Target, a bacterial tellurite resistance protein: MKSLPPNVAAYKRTDIFTKDTTPKGLLAQHRTLEGVWGKIVVLEGHLTYVIDDNDGETLELSPAQFGVVEPQVIHHVSPQNGVKFYVEFYK

Starting antibody Fv: VH: EVKLVESEGGLVQPGSSMKFSCTASGFTFSDYLMAWVRQVPGKGLEWVANISLGGTLADYLDSLKSRFIISRDNAKNILYLQMSSLKSEDTATYYCARDNGIDRFSYWGQGTTLTVSS VL: DIVMTQSQKFMSTSVGDRVSVTCKASQNIEYSVAWYQQKPGQSPKALIYSAETRASGVPDRFTGSGSGTDFTLTINNVQSEDLAYFCQQNYNDKATFGGGTKLEIK

In silico complex, binder last:
């Protein structure tokens, strides 16, 4: 999982999602637009973040560990009961 | 409670300018992408512009970008739409909206009506 | 631009009926569809997002389905104040809306 580049800035942020309110598009394999990075921020609970490209990587996100989404990289998330999270987008 | 309140609308002549404001409360305004969406009588909804949470990046419906300027004041929690060289086809109800960051406008103002008529 | 087409502008129905409102995108937008209800004199209210996820506080008589280009909002137990429904995409941050479908309640 790569770090956010120092030269990108946040331009939008999602609503806070729970397991039941997580958009279908985040649960299915998807990618961001070209040049768009994501930061997955967990406020409570846990979120499984799966990078589906390359050899694959699975991370357990929590308030102590956010996720980074590279532009165009296929990924998805699996929220656990009690999670609260949002995504912030950078370009 | 999330609340978005647009300034009073008006009747103006073609070629005029007008500026709408939208006062936001009940959420951290500077965390969210904000938008203007208009509803043309007898047609439908049309996205006008959006502006990044920091106010530095703006996007517009292509046909409007030469005449409309979106801006925000994060210290006062106000979203703006400056409209110039107004035409009769700009007659619409204008809504202030908060983008959910993915696929919808999660909150809308009550709307404010602009009428452009000679 | 991504064109969202609602082919039915009006639909006649009765209280208690089940109604399906359709929307077609001009290209694959995956799940990036939202549905809005608009009652007379009110601003639009989000019902469904991401094609099938209900917004908070929306009753389960509203369901969404579809992916890719073809999307459906199903309204069970139609109420007397159910009036107009719009689909919307925001796949590319330049949102576009369908023309709307107005229910005429008998």
């Amino acid at each position: 999982m790569k770090s956010l580049p120092p030269n990108v800035a946040a331009y939008k942020r999602t609503d806070i999602f729970t397991k039941d309110t997580t958009p279908k598009g985040l649960l299915a394999q998807h990618r961001t637009l070209e040049g768009v990075w994501g930061k997955i921020v967990v406020l409570e609970g846990h979120l499984t973040y799966v990078i589906d490209d390359n050899d694959g990587e699975t991370l357990e996100l929590s308030p102590a560990q956010f996720g980074v989404v590279e532009p165009q990289v296929i990924h998805h998330v699996s929220p656990q009961n009690g999670v609260k999270f949002y995504v912030e987008f950078y370009k | 409670e999330v609340k978005l309140v647009e300034s009073e609308g008006g009747l103006v002549q073609p070629g005029s300018s007008m500026k709408f404001s939208c006062t936001a409360s009940g959420f951290t305004f500077s965390d969210y992408l904000m938008a203007w969406v208009r509803q043309v009588p007898g047609k439908g909804l049309e996205w006008v512009a959006n502006i990044s949470l920091g106010g530095t990046l703006a996007d517009y419906l292509d046909s409007l970008k030469s005449r409309f300027i979106i801006s925000r004041d994060n210290a006062k929690n106000i979203l703006y739409l400056q409209m110039s060289s107004l035409k009769s086809e700009d007659t619409a109800t204008y809504y202030c909206a908060r983008d959910n960051g993915i696929d919808r406008f999660s909150y809308w103002g009550q709307g404010t009506t602009l009428t452009v008529s000679s | 631009d991504i064109v969202m087409t609602q082919s039915q502008k009006f639909m006649s129905t009765s209280v208690g009926d089940r109604v399906s409102v359709t929307c077609k995108a001009s290209q694959n937008i995956e799940y990036s569809v939202a549905w809005y209800q608009q009652k007379p004199g009110q601003s639009p209210k989000a019902l469904i997002y991401s094609a099938e996820t209900r917004a908070s506080g929306v009753p389960d008589r509203f369901t969404g389905s579809g992916s890719g280009t073809d999307f459906t909002l199903t309204i069970n137990n139609v109420q007397s104040e159910d009036l107009a429904y719009f689909c919307q995409q925001n796949y590319n941050d330049k949102a576009t809306f369908g023309g709307g479908t107005k229910l005429e309640i008998k």

The target site includes a strand (A10 to R13), a loop (T14, D15, F17), a partly helical stretch (D20 to L26) and the strand residues F89 and K91. Antibody residues are marked VH or VL and numbered sequentially along each chain, and unmarked residues are the target's. All structures and binding outcomes here are predictions from modelled interfaces, not measurements.

Q: VH G101 in CDR-H3 hydrogen-bonds to K12 through its backbone. What does VH G101→S do?

A: Predicted binding is unchanged. Serine packs on K12 instead, and nearby contacts shuffle with no net benefit.

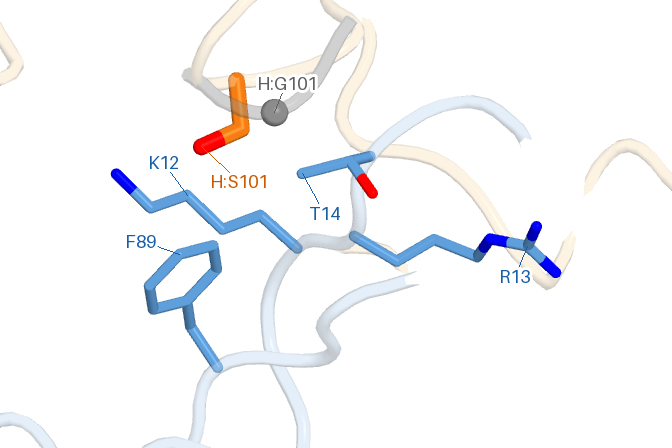
VH G101→S near target K12, R13, T14 and F89, with the old side chain gray, the new one orange and target residues blue. The close-ups each come from a single predicted structure, whose polar contacts are dashed; a bond that most other predictions lack is treated as absent in the text.

Q: VH S106 in CDR-H3 only grazes D15. How does VH S106→Y fare?

A: Predicted affinity holds level. Tyrosine finds no steady contact, so its bulk probably goes unused.

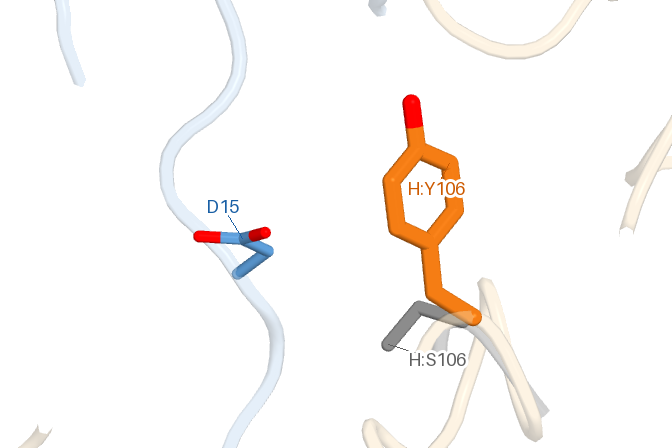
VH S106→Y beside target D15.

Q: VH L53 in CDR-H2 packs on A10, Y11 and K12 and forms a backbone hydrogen bond with Y11. What follows from VH L53→Y?

A: Predicted affinity falls. Tyrosine gains a hydrogen bond to E88 but loses both contacts with Y11. Its ring may be too large to sit snugly against the strand.

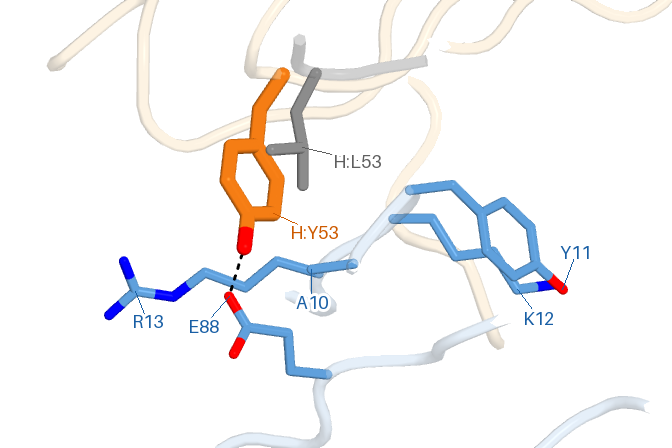
VH L53→Y with target A10 to R13 and E88.

Q: VH S52 in CDR-H2 packs on Y11. What about VH S52→L?

A: Predicted binding is greatly reduced. Leucine still meets Y11, but the backbone bond from VH L53 to Y11 disappears, as does VH L57 packing on K91. The bulk probably pushes the loop away.

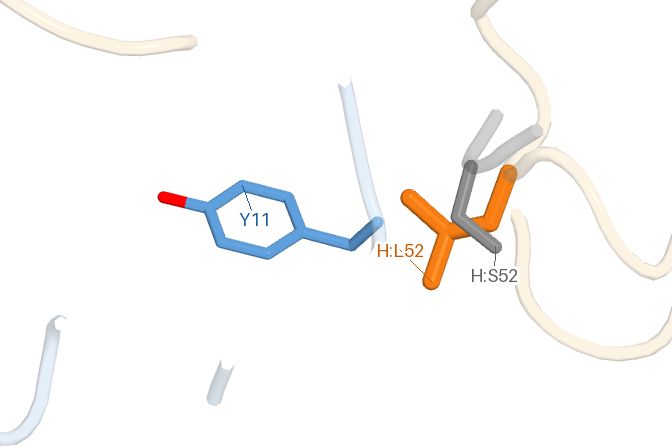
VH S52→L beside target Y11.

Q: How does VH S52→E fare at that same contact with Y11?

A: Predicted affinity falls, though less steeply. Glutamate packs on Y11, yet the same neighboring contacts vanish, along with VH L33 packing on K12. Size, common to both replacements, is the likely problem.

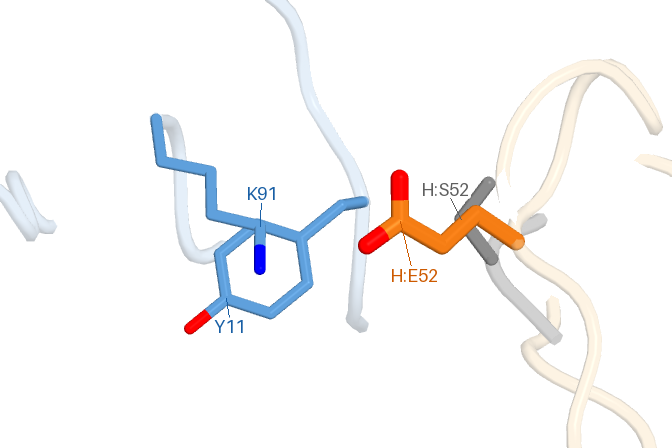
VH S52→E with target Y11 and K91.

Q: VL Y31 in CDR-L1 packs on K24 and G25. What is the effect of VL Y31→A?

A: Predicted binding is reduced. Alanine makes no steady contact, presumably because it cannot reach the helix that the ring covered.

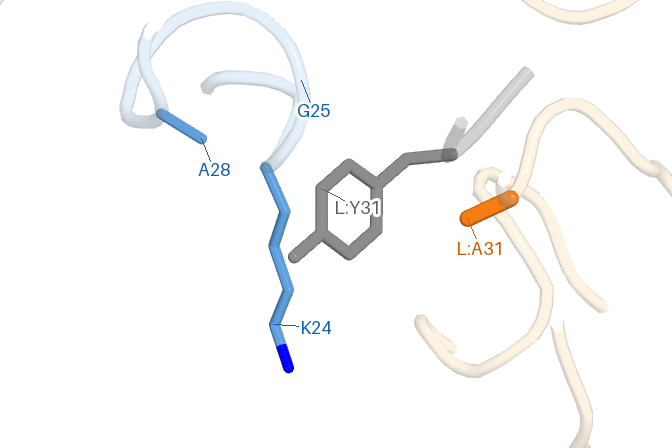
VL Y31→A with target K24, G25 and A28.

Q: VL D93 in CDR-L3 forms a salt bridge with K12. What happens with VL D93→R?

A: Predicted affinity falls sharply. Arginine packs on target L33, but the bridge is gone and its positive charge lies near K91. Trading attraction for repulsion likely explains the drop.

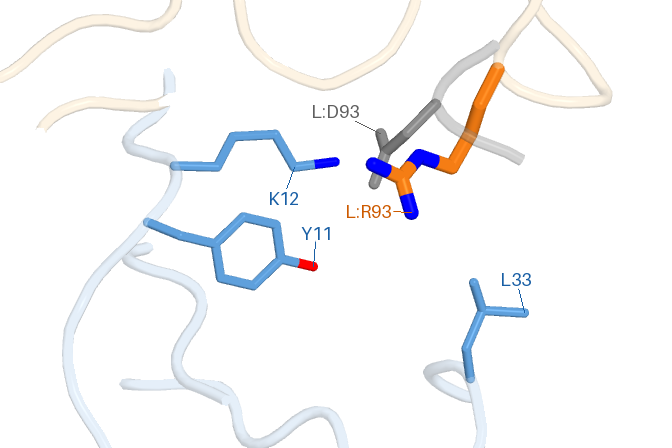
VL D93→R with target Y11, K12 and L33.

Q: VH Y32 in CDR-H1 hydrogen-bonds to R13. How does VH Y32→R compare?

A: Predicted binding is improved, and this design becomes the current lead. Arginine forms a salt bridge with D15, while VH R104 loses its own. Position 32 may be better placed to pair with that carboxylate.

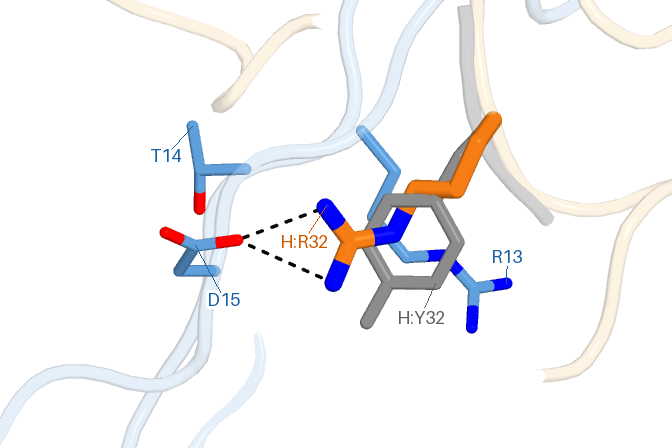
VH Y32→R with target R13, T14 and D15.

Q: VH F105 in CDR-H3 has no steady target contact. What does VH F105→Y do to the current lead?

A: Predicted binding is unchanged. Tyrosine makes no steady contact either, and its hydroxyl seems too remote to matter.

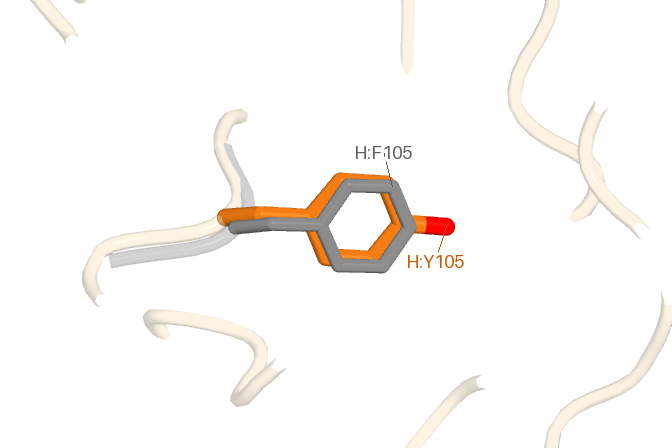
VH F105→Y, with no target residue close enough to draw.

Q: VL Y49, a framework residue, hydrogen-bonds to the backbone of T21. What comes of VL Y49→P?

A: Predicted affinity falls. Proline loses touch with the target, and CDR-H3 contacts rearrange. It lacks tyrosine's reach and hydroxyl, and may also distort the framework.

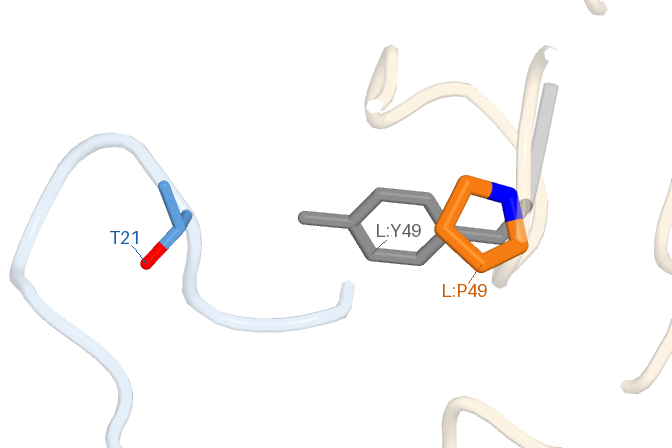
VL Y49→P beside target T21.

Q: VH D99 in CDR-H3 lies at the fringe of K12. What about VH D99→N?

A: Predicted affinity stays about the same. Asparagine merely brushes D15, suggesting that the charge here contributes little.

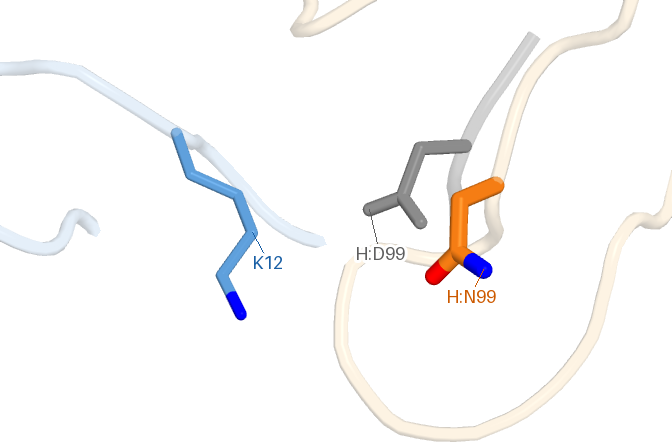
VH D99→N near target K12.

Q: In the current lead, VL Y31 packs on K24, G25 and A28. How does VL Y31→W fare?

A: Predicted binding is essentially unchanged. Tryptophan packs on K24 and A28. Given the alanine result, a broad aromatic face appears useful, with either ring serving.

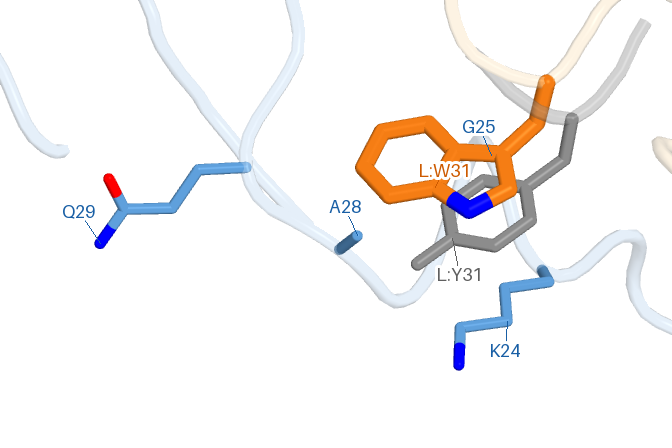
VL Y31→W with target K24, G25, A28 and Q29.

Q: VH L33 in CDR-H1 packs on K12. What results from VH L33→N?

A: Predicted binding is greatly reduced. Asparagine still touches K12 and hydrogen-bonds to the Y11 backbone, but VH L53, VH N100 and VH G101 lose their backbone bonds to the target. Leucine probably suits the lysine's hydrocarbon stem better and helps seat the neighboring loops.

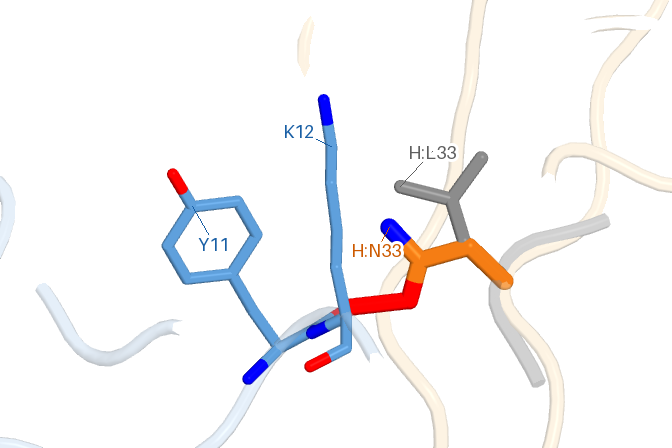
VH L33→N with target Y11 and K12.

Q: VH R104 in CDR-H3 now only skims D15. What does VH R104→K do?

A: Predicted affinity rises, making this design the current lead, with VH R32 retained. Lysine has no steady target contact, so the contacts do not explain the gain.

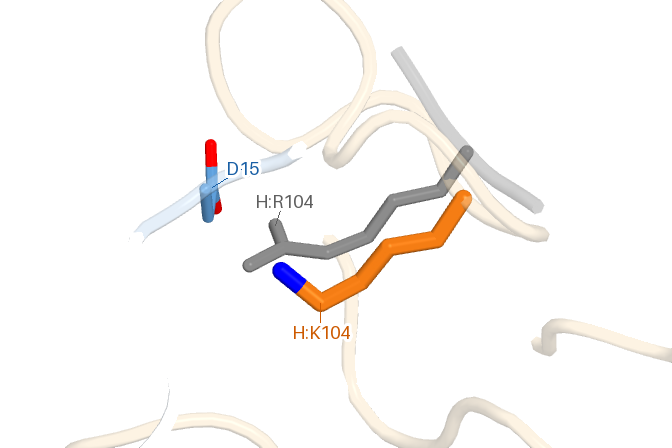
VH R104→K near target D15.

Q: VH S52 still packs on Y11. How does VH S52→E fare in this new background?

A: Predicted binding is again reduced. Glutamate touches Y11, but VH L53 loses its backbone bond there, as with every replacement of this serine. Crowding remains the likely cause.

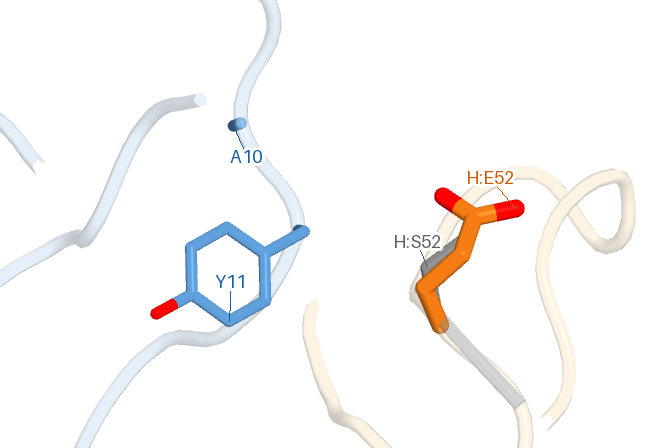
VH S52→E with target A10 and Y11.

Q: VH L57 in CDR-H2 packs on K91. What follows from VH L57→M?

A: Predicted affinity holds steady. Methionine packs on both K91 and Y11, and either hydrophobic side chain seems adequate.

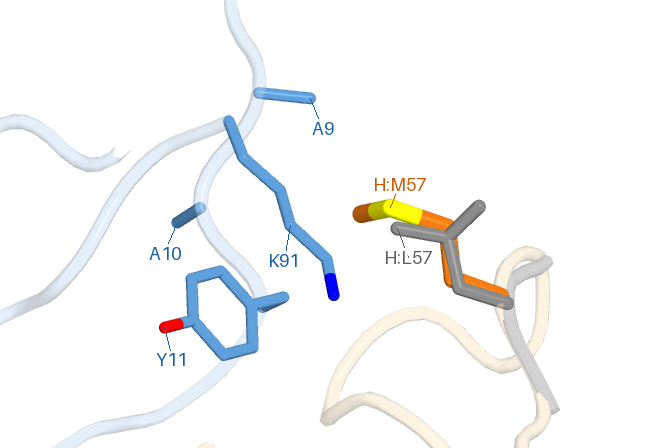
VH L57→M with target A9, A10, Y11 and K91.

Q: VH R32 forms a salt bridge with D15 and hydrogen-bonds to the R13 backbone. What happens with VH R32→N?

A: Predicted affinity falls steeply. Asparagine loses both interactions and hardly reaches D15, while VH L53 slips off A10. Arginine's length and charge probably both count.

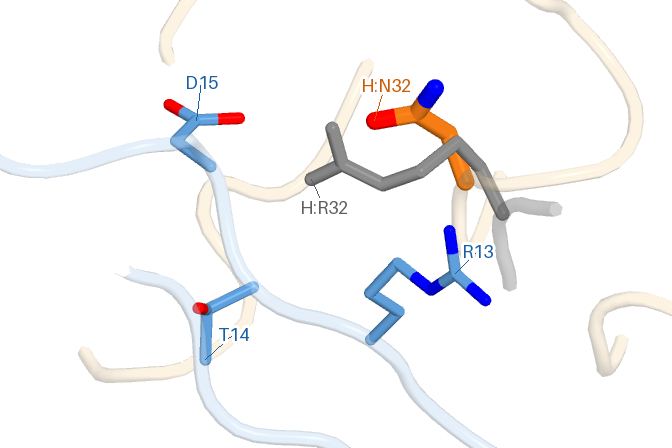
VH R32→N with target R13, T14 and D15.

Q: VL T53 in CDR-L2 makes only glancing contact with D20 and K24. What is the effect of VL T53→N?

A: Predicted binding is improved, and this design takes over as the current lead. Asparagine hydrogen-bonds to the backbones of T22 and K24, which its longer amide side chain likely reaches more easily. Hydrogen bonds also appear from VL S50 to the G25 backbone and from VL D93 to Y11.

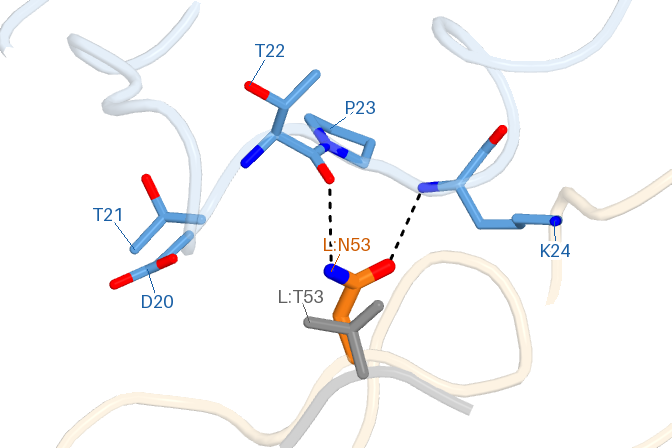
VL T53→N with target D20 to K24.

The best design overall carries the mutations VH Y32→R, VH R104→K and VL T53→N. Its predicted binding is greatly improved over the start, and its interface is modelled with confidence.

Final sequence: VH: EVKLVESEGGLVQPGSSMKFSCTASGFTFSDRLMAWVRQVPGKGLEWVANISLGGTLADYLDSLKSRFIISRDNAKNILYLQMSSLKSEDTATYYCARDNGIDKFSYWGQGTTLTVSS VL: DIVMTQSQKFMSTSVGDRVSVTCKASQNIEYSVAWYQQKPGQSPKALIYSAENRASGVPDRFTGSGSGTDFTLTINNVQSEDLAYFCQQNYNDKATFGGGTKLEIK

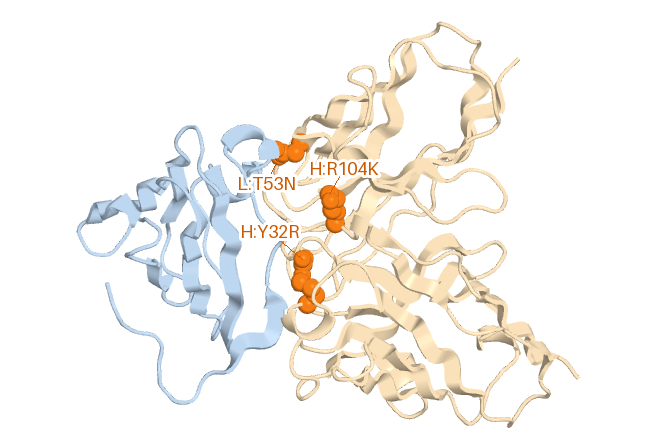
The final complex, with the target pale blue, the binder pale orange and side chains that differ from the start as orange spheres.

Along the target's A10 to K12 strand, the predictions favor a close fit: a small serine at VH 52, leucines at VH 33 and VH 53, and leucine or methionine at VH 57 against K91. They also favor complementary charges, with aspartate at VL 93 for K12 and arginine at VH 32 for D15. Around T21 to A28, they favor an aromatic ring at VL 31, and tyrosine at VL 49 and asparagine at VL 53 to hydrogen-bond with the target backbone. Lysine is preferred to arginine at VH 104, for unclear reasons.

The final model also has salt bridges from VH D31 to R13, VH R98 to D15 and VL E52 to K24, while VH I102 packs among T14, F17, P23, L26 and F89. None of these positions is varied, so their importance is untested.

The predictions argue against added bulk at VH 52 or VH 53, a short polar side chain at VH 32 or VH 33, a positive charge at VL 93, and loss of the aromatic ring at VL 31 or VL 49.